Designing a nanobody against a Paenibacillus DUF4258 domain-containing protein

Target sequence: MKERQKGYARKALDKKFVRLVPDEEEQLDIGFADDIEREDSYSWVYEYKGKWVMLTYHLDTKEVMVSVAKTRQAF

Starting nanobody: QVQLQESGGGLVAAGGSLRLSCAASGNNGEILIWGWYRQAPGKERELVASINIFGDTIYADSVKGRFTISRDNAKNTVYLAMASLKPEDTAVYYCAAEFSWDYESDDDDDDDPYYWGQGTQVTVSS

Computed backbone of the complex, before any changes:
């Protein structure tokens, strides 16, 4: 993934993230221990309120997909 | 196609209460964020309340303590309980929804939800 495309991905993921975690202290506490870079997508994985969340930006479609699961292994 | 249908609007005396409902149909994905917006005559549309899939809520300062947003995922429905209504609350109220598969705009100022209801009128008389 090119650095310019990764910049767009991070911006798109951040927009979605702040709407899903509206409290700024919680945003800082979560951090993004897991980022997953693929040829055609970029993802953040985090735990929030007892659930695992994956935010994925798809380069081809410019869509953000949000997946929520009880366990990290579901991803 | 996704459709949002508001209900529960009407005419109510100041100090009164109303409960708005909005049901989604035709959608195959989960709604990440429900919002209630309102537009009074001569004013810009403003956010009243939102609730996300985790239950986090945001309220406009003008309605805090008087309005309560809630959602019922089994019914694919969002509610706005309005209490202690004031004439200043008179507006057309719109529900809005963002889904798990939504397109994200590159424009920093264009974060509006993608799907909107047709609106329901709330009129608060003195």
């Amino acid at each position: 993934m090119k650095e310019r495309q990764k910049g767009y991905a991070r911006k798109a993921l951040d927009k979605k993230f702040v709407r899903l975690v509206p409290d700024e202290e919680e945003q800082l506490d979560i951090g993004f221990a897991d980022d997953i870079e693929r040829e055609d997508s970029y993802s953040w994985v985090y735990e929030y309120k007892g659930k695992w969340v994956m935010l994925t930006y798809h380069l081809d479609t410019k869509e953000v997909m949000v997946s929520v699961a009880k366990t990290r292994q579901a991803f | 196609q996704v459709q949002l249908q508001e209900s529960g609007g009407g005419l109510v005396a100041a100090g009164g209460s109303l409960r708005l409902s909005c049901a989604a149909s035709g959608n195959n994905g989960e709604i990440l964020i429900w919002g209630w917006y309102r537009q009074a005559p001569g004013k810009e549309r403003e956010l009243v309340a939102s609730i996300n899939i985790f239950g986090d809520t945001i309220y406009a300062d003008s309605v805090k303590g008087r309005f309560t947003i809630s959602r019922d995922n089994a019914k694919n429905t969002v509610y706005l309980a309005m209490a202690s209504l004031k004439p200043e609350d008179t507006a057309v109220y719109y529900c809005a929804a963002e889904f798990s598969w939504d397109y994200e705009s590159d424009d920093d100022d264009d974060d509006d939800p993608y799907y909107w209801g047709q609106g329901t009128q709330v009129t608060v008389s003195s």

The site combines a helical part of the target, including Y8, K15, K16, R19 and L20, with strands carrying Y48, V53 and K62 through V66. The nanobody meets it with three loops, CDR1, CDR2 and CDR3. Numbering is sequential along each chain, not an antibody scheme. All structures and effects on binding here are computed, not measured in a laboratory.

Each step makes swaps in the parent, the best nanobody so far. Swaps come in pairs, so neither can be credited alone.

Problem 1. What happens with S100V and D107T, both in CDR3?

Solution. Computed binding goes down. T107 keeps the backbone hydrogen bond to target K15. V100 rests against target V66 but lacks serine's backbone bond to it, and binder D102 loses its own to target V64. Disturbed pairing with this strand is a plausible cause.

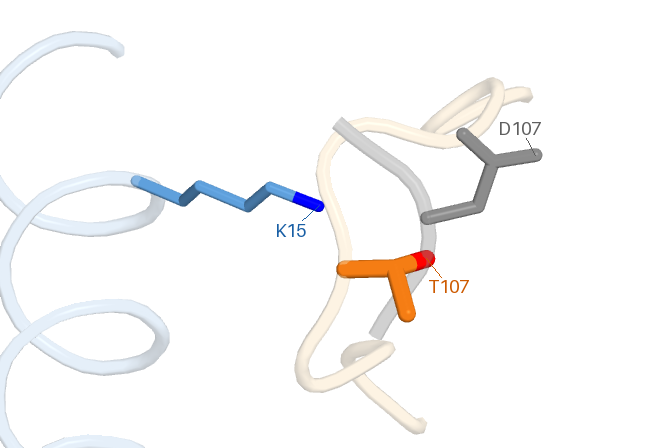
D107T beside target K15, with the old side chain gray, the new one orange and target residues blue. In every panel, a dashed line is a polar contact in that particular model; the discussion ignores those that don't recur across predictions.

Problem 2. How do L32F in CDR1 and D102E in CDR3 fare?

Solution. Predicted affinity is lower. F32 trades contact with target K16 for V68. The longer E102 gains a salt bridge to target K16, but binder E104 loses one, and binder S105 and D107 let go of target K15. The new bridge seems only to replace another.

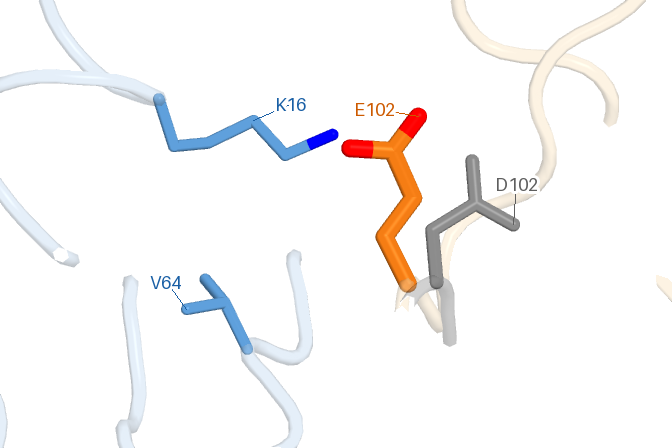
D102E with target K16 and V64.

Problem 3. What follows from I33L in CDR1 and D56F in CDR2?

Solution. The design is far less likely to bind, by the model, which cannot place it reliably. In the parent, I33 touches target R19, while D56 hydrogen-bonds to target Y48 and forms a salt bridge with K49. Phenylalanine can make neither bond, which may explain the loss.

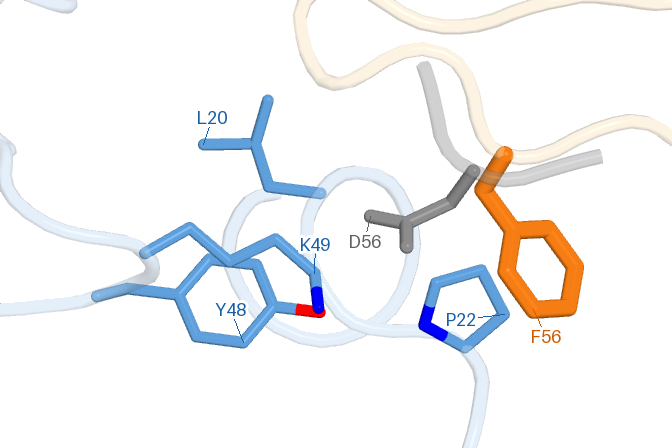
D56F with target L20, P22, Y48 and K49.

Problem 4. What about F54I in CDR2 with D106T in CDR3?

Solution. The calculation strongly disfavors the pair and gives no dependable structure. D106 only grazes target K11, whereas F54 nestles among target L20, Y48, V53 and V68. The likelier cause is that isoleucine cannot fill this hydrophobic patch as a flat ring does.

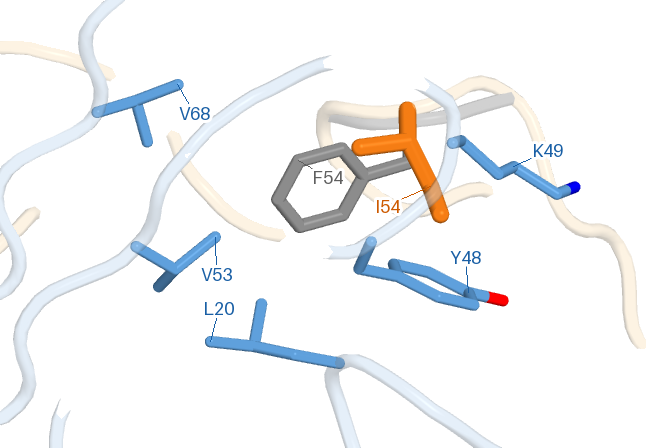
F54I, laid onto the parent's pose, with target L20, Y48, K49, V53 and V68.

Problem 5. Where do D56H in CDR2 and D111Y in CDR3 lead?

Solution. Computed binding falls steeply, and the pose becomes uncertain. D111's bond to target R19 uses the binder's backbone, which tyrosine could in principle supply too. Histidine, however, offers no negative charge to target K49, casting suspicion on position 56 again.

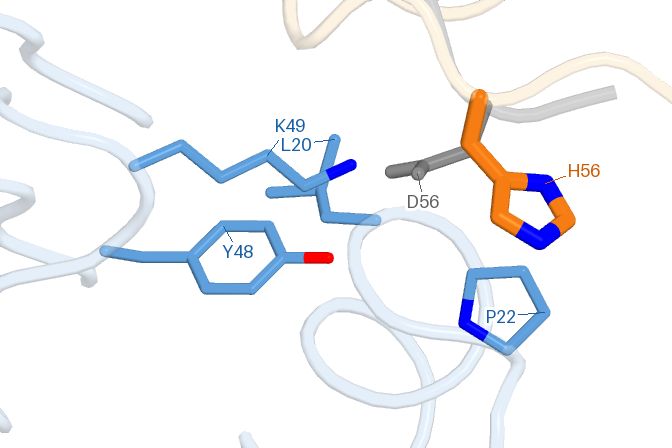
D56H with target L20, P22, Y48 and K49.

Problem 6. What is the effect of L32K in CDR1 and D56E in CDR2?

Solution. Predicted affinity is much lower, with no trustworthy placement. L32 lies against target K16 and V66, where lysine would bring like charges together. Glutamate keeps D56's charge but may reach too far for target Y48 and K49, or approach the acidic E26.

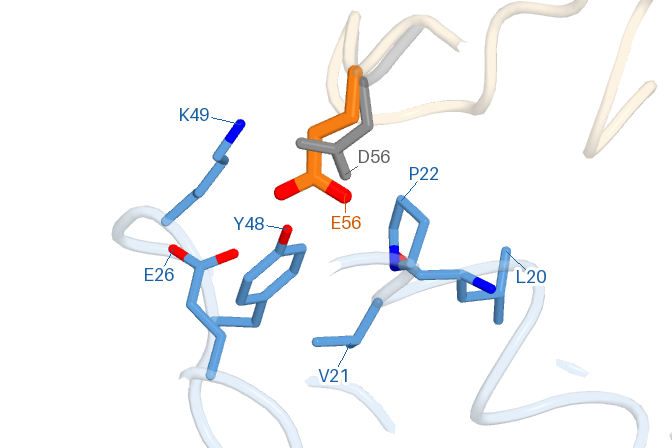
D56E, laid onto the parent's pose, with target L20, V21, P22, E26, Y48 and K49.

Problem 7. How does L32F in CDR1 do alongside F54Y in CDR2?

Solution. The modelled interface deteriorates so badly that its arrangement is unclear. L32F was part of a milder loss in step 2, which points toward F54Y. Its added hydroxyl may fit poorly among target L20, V53 and V68.

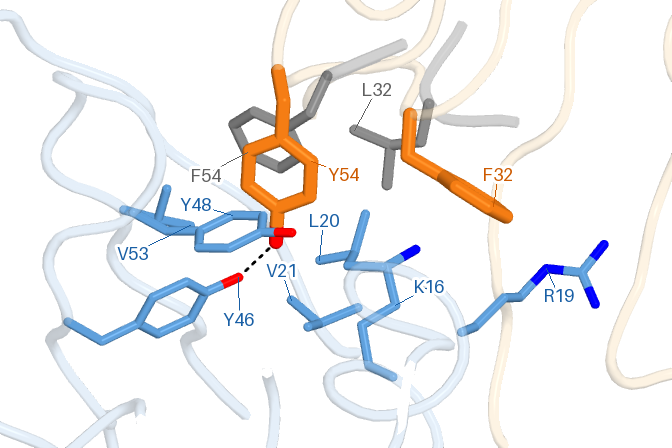
F54Y and L32F with target K16, R19, L20, V21, Y46, Y48 and V53.

Problem 8. What comes of F99P and W101R, both in CDR3?

Solution. Computed binding goes up, and this design becomes the parent. W101 only brushed target E63 and V64, while R101 lies along E63 and forms a salt bridge with it. F99 hardly reached target K16, and P99 makes no lasting contact, though it may stiffen the loop. These changes apparently outweigh the lost contacts of binder I58, E104 and S105 with target P22, K16 and K15, respectively.

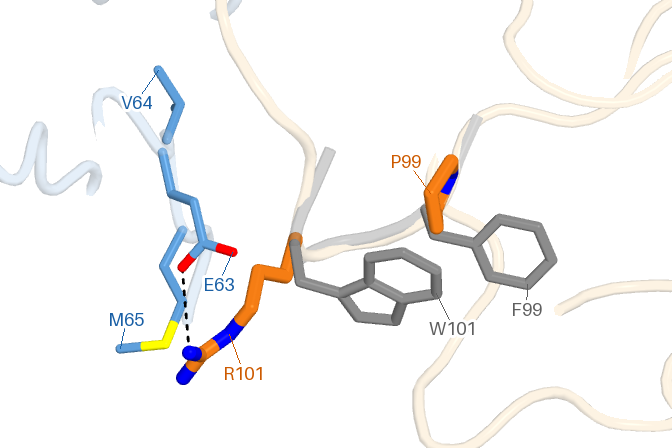
W101R and F99P with target E63, V64 and M65.

Problem 9. How does the new parent respond to I53S in CDR2 and S100R in CDR3?

Solution. It is strongly disfavored by the calculation and docks differently. Position 53 touches the target only lightly either way. R100 hydrogen-bonds to target S67, and the backbone pairing with target V66 is gone. With the whole pose shifted, these contacts say little about the cause.

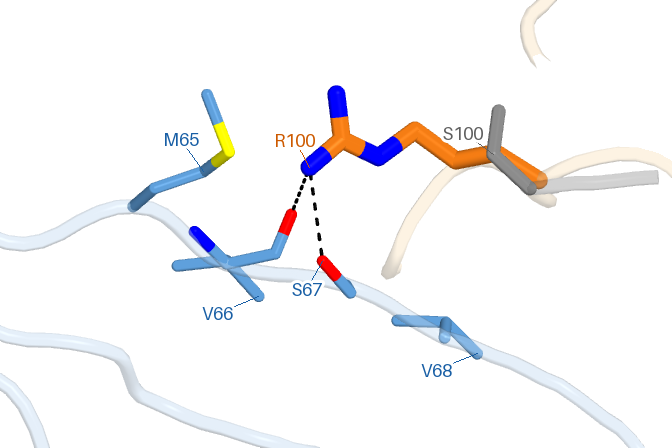
S100R, with the parent laid onto the new pose, beside target M65, V66, S67 and V68.

Problem 10. What do E98D and E104V do in CDR3?

Solution. Predicted affinity drops. The shorter D98 still forms salt bridges with target K16 and R19 but no longer lies along R19. V104 keeps contact with target A12 and V64 but gives up the salt bridge to K15, and binder D102 loses its bridge to target K16. Less charge pairing with this basic helix probably contributes.

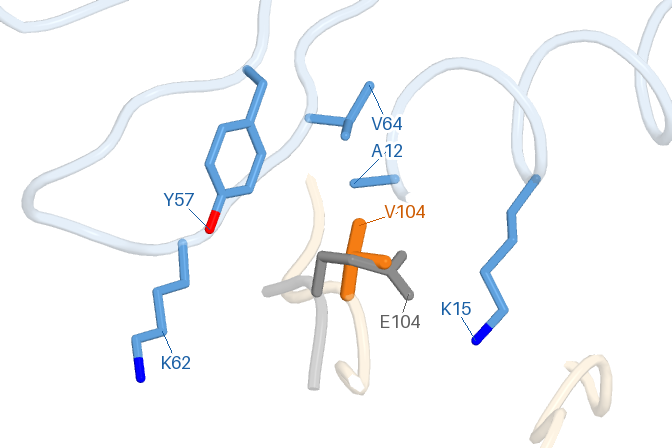
E104V with target A12, K15, Y57, K62 and V64.

Problem 11. What results from F54L in CDR2 and D102N in CDR3?

Solution. The modelled interface deteriorates sharply. L54 still meets target Y48, V53 and V68 but misses L20, suggesting that leucine underfills the patch. Neutral N102 keeps the backbone bond to target V64 and loses the salt bridge to K16. Binder N52 also loses its bond to target R19.

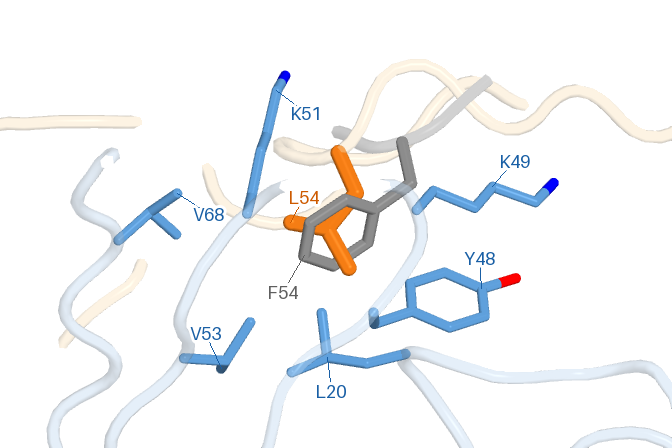
F54L with target L20, Y48, K49, K51, V53 and V68.

Problem 12. And D102N in CDR3 together with N52R in CDR2?

Solution. By the model, binding is far less likely, and the pose changes. N52 hydrogen-bonds to the backbone of target R19 and L20, a close fit that arginine is probably too long for. R52 ends up at target Q73 and F75, and N102 leaves target V64.

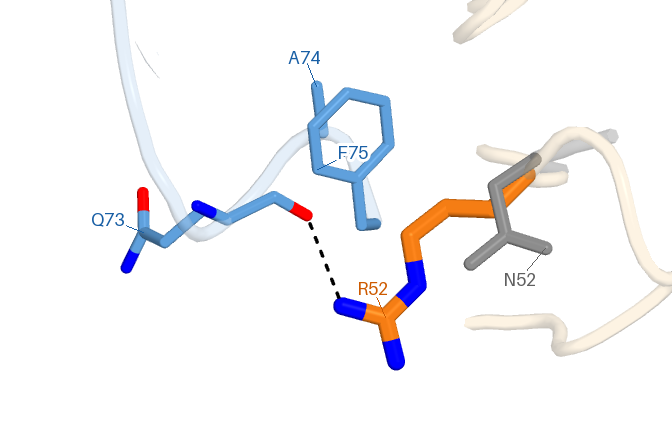
N52R, with the parent laid onto the new pose, beside target Q73, A74 and F75.

Problem 13. How do S100L and D102T in CDR3 turn out?

Solution. The modelled interface improves, and both swaps pass into the parent. L100 keeps the backbone bond to target V66 and adds hydrophobic contact with M65. T102 keeps the backbone bond to target V64 and replaces the K16 salt bridge with a hydrogen bond, so a charge seems unnecessary here. Binder I33, I58 and E104 gain contacts with target L20, P22 and Y8, respectively.

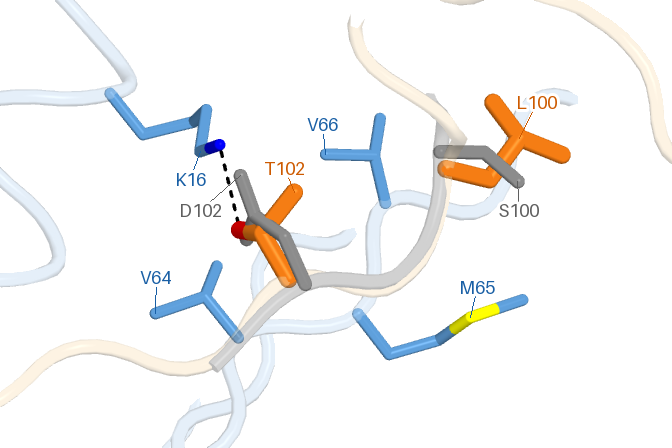
D102T and S100L with target K16, V64, M65 and V66.

Problem 14. What happens when this parent takes T102V and S105A in CDR3?

Solution. Computed binding goes down. Valine resembles threonine in shape but has no hydroxyl, and the hydrogen bond to target K16 disappears. Binder positions 104 through 106 all lose their backbone bonds to target Y8, suggesting that the loop shifts.

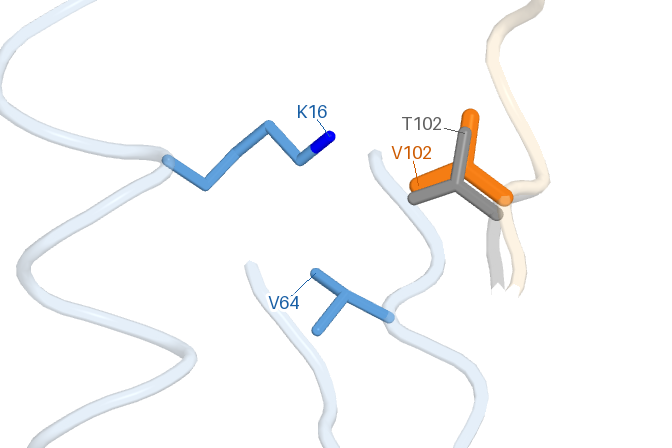
T102V with target K16 and V64.

Problem 15. What is the result of R101W and E104D in CDR3?

Solution. Predicted affinity is about the same, so the parent stays. W101 loses the salt bridge to target E63 but spreads over target H58, E63 and M65. The shorter D104 keeps its bridge to target K15 and no longer reaches K16, V64 or Y8. Gains and losses may cancel, and arginine looks replaceable at 101.

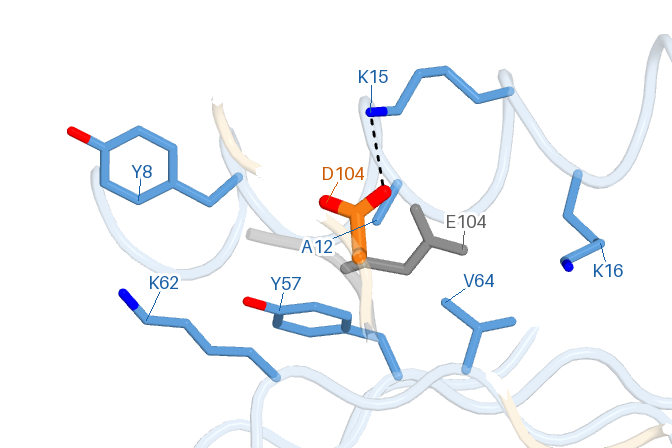
E104D with target Y8, A12, K15, K16, Y57, K62 and V64.

Problem 16. How do L100I and T102K in CDR3 compare with the parent?

Solution. The calculation disfavors them heavily. I100 loses contact with target M65 and the backbone bond to V66. Valine also lost that bond in step 1, so branching next to the backbone may hinder pairing here. K102 drops the hydrogen bond to target K16 and puts a positive charge near R19.

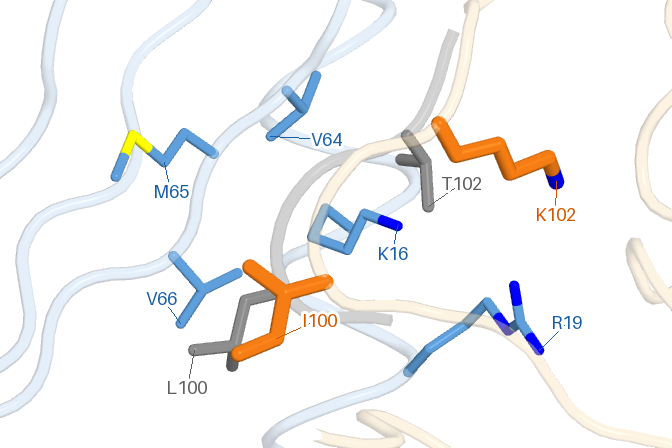
T102K and L100I with target K16, R19, V64, M65 and V66.

The best design comes from step 13 and carries F99P, S100L, W101R and D102T. Its predicted binding is far better than the starting nanobody's, and its interface is modelled with confidence.

Final nanobody: QVQLQESGGGLVAAGGSLRLSCAASGNNGEILIWGWYRQAPGKERELVASINIFGDTIYADSVKGRFTISRDNAKNTVYLAMASLKPEDTAVYYCAAEPLRTYESDDDDDDDPYYWGQGTQVTVSS

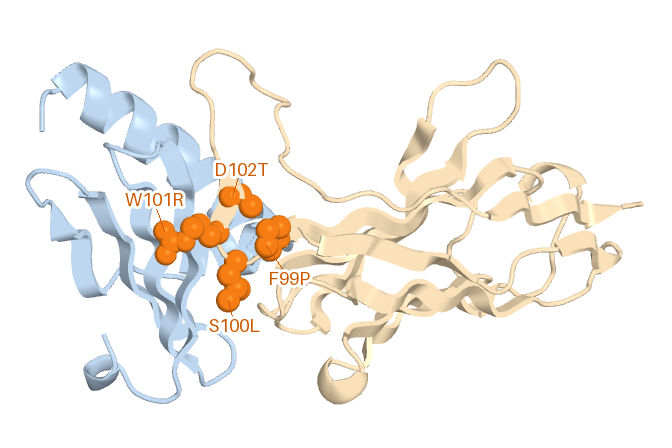
The final complex, with the target pale blue, the binder pale orange and the side chains that differ from the start as orange spheres.

In CDR2, the predictions favor phenylalanine at 54 for the hydrophobic patch around target L20 and V53, aspartate at 56 for target Y48 and K49, and a compact asparagine at 52 for the target backbone. Every design that replaced these did much worse, though always with a second swap present. In CDR1, the favored design keeps aliphatic L32 and I33 beside target L20.

In CDR3, the predictions favor backbone pairing with target V64 and V66, with leucine at 100 against target M65 and threonine at 102 bonded to target K16. Position 101 appears to accept arginine or tryptophan, and acidic side chains at 98 and 104 suit the target's basic helix. The calculations argue against valine, isoleucine or arginine at 100, against changing the size or polarity of F54, and against lysine at 32 or 102, close to target K16 and R19.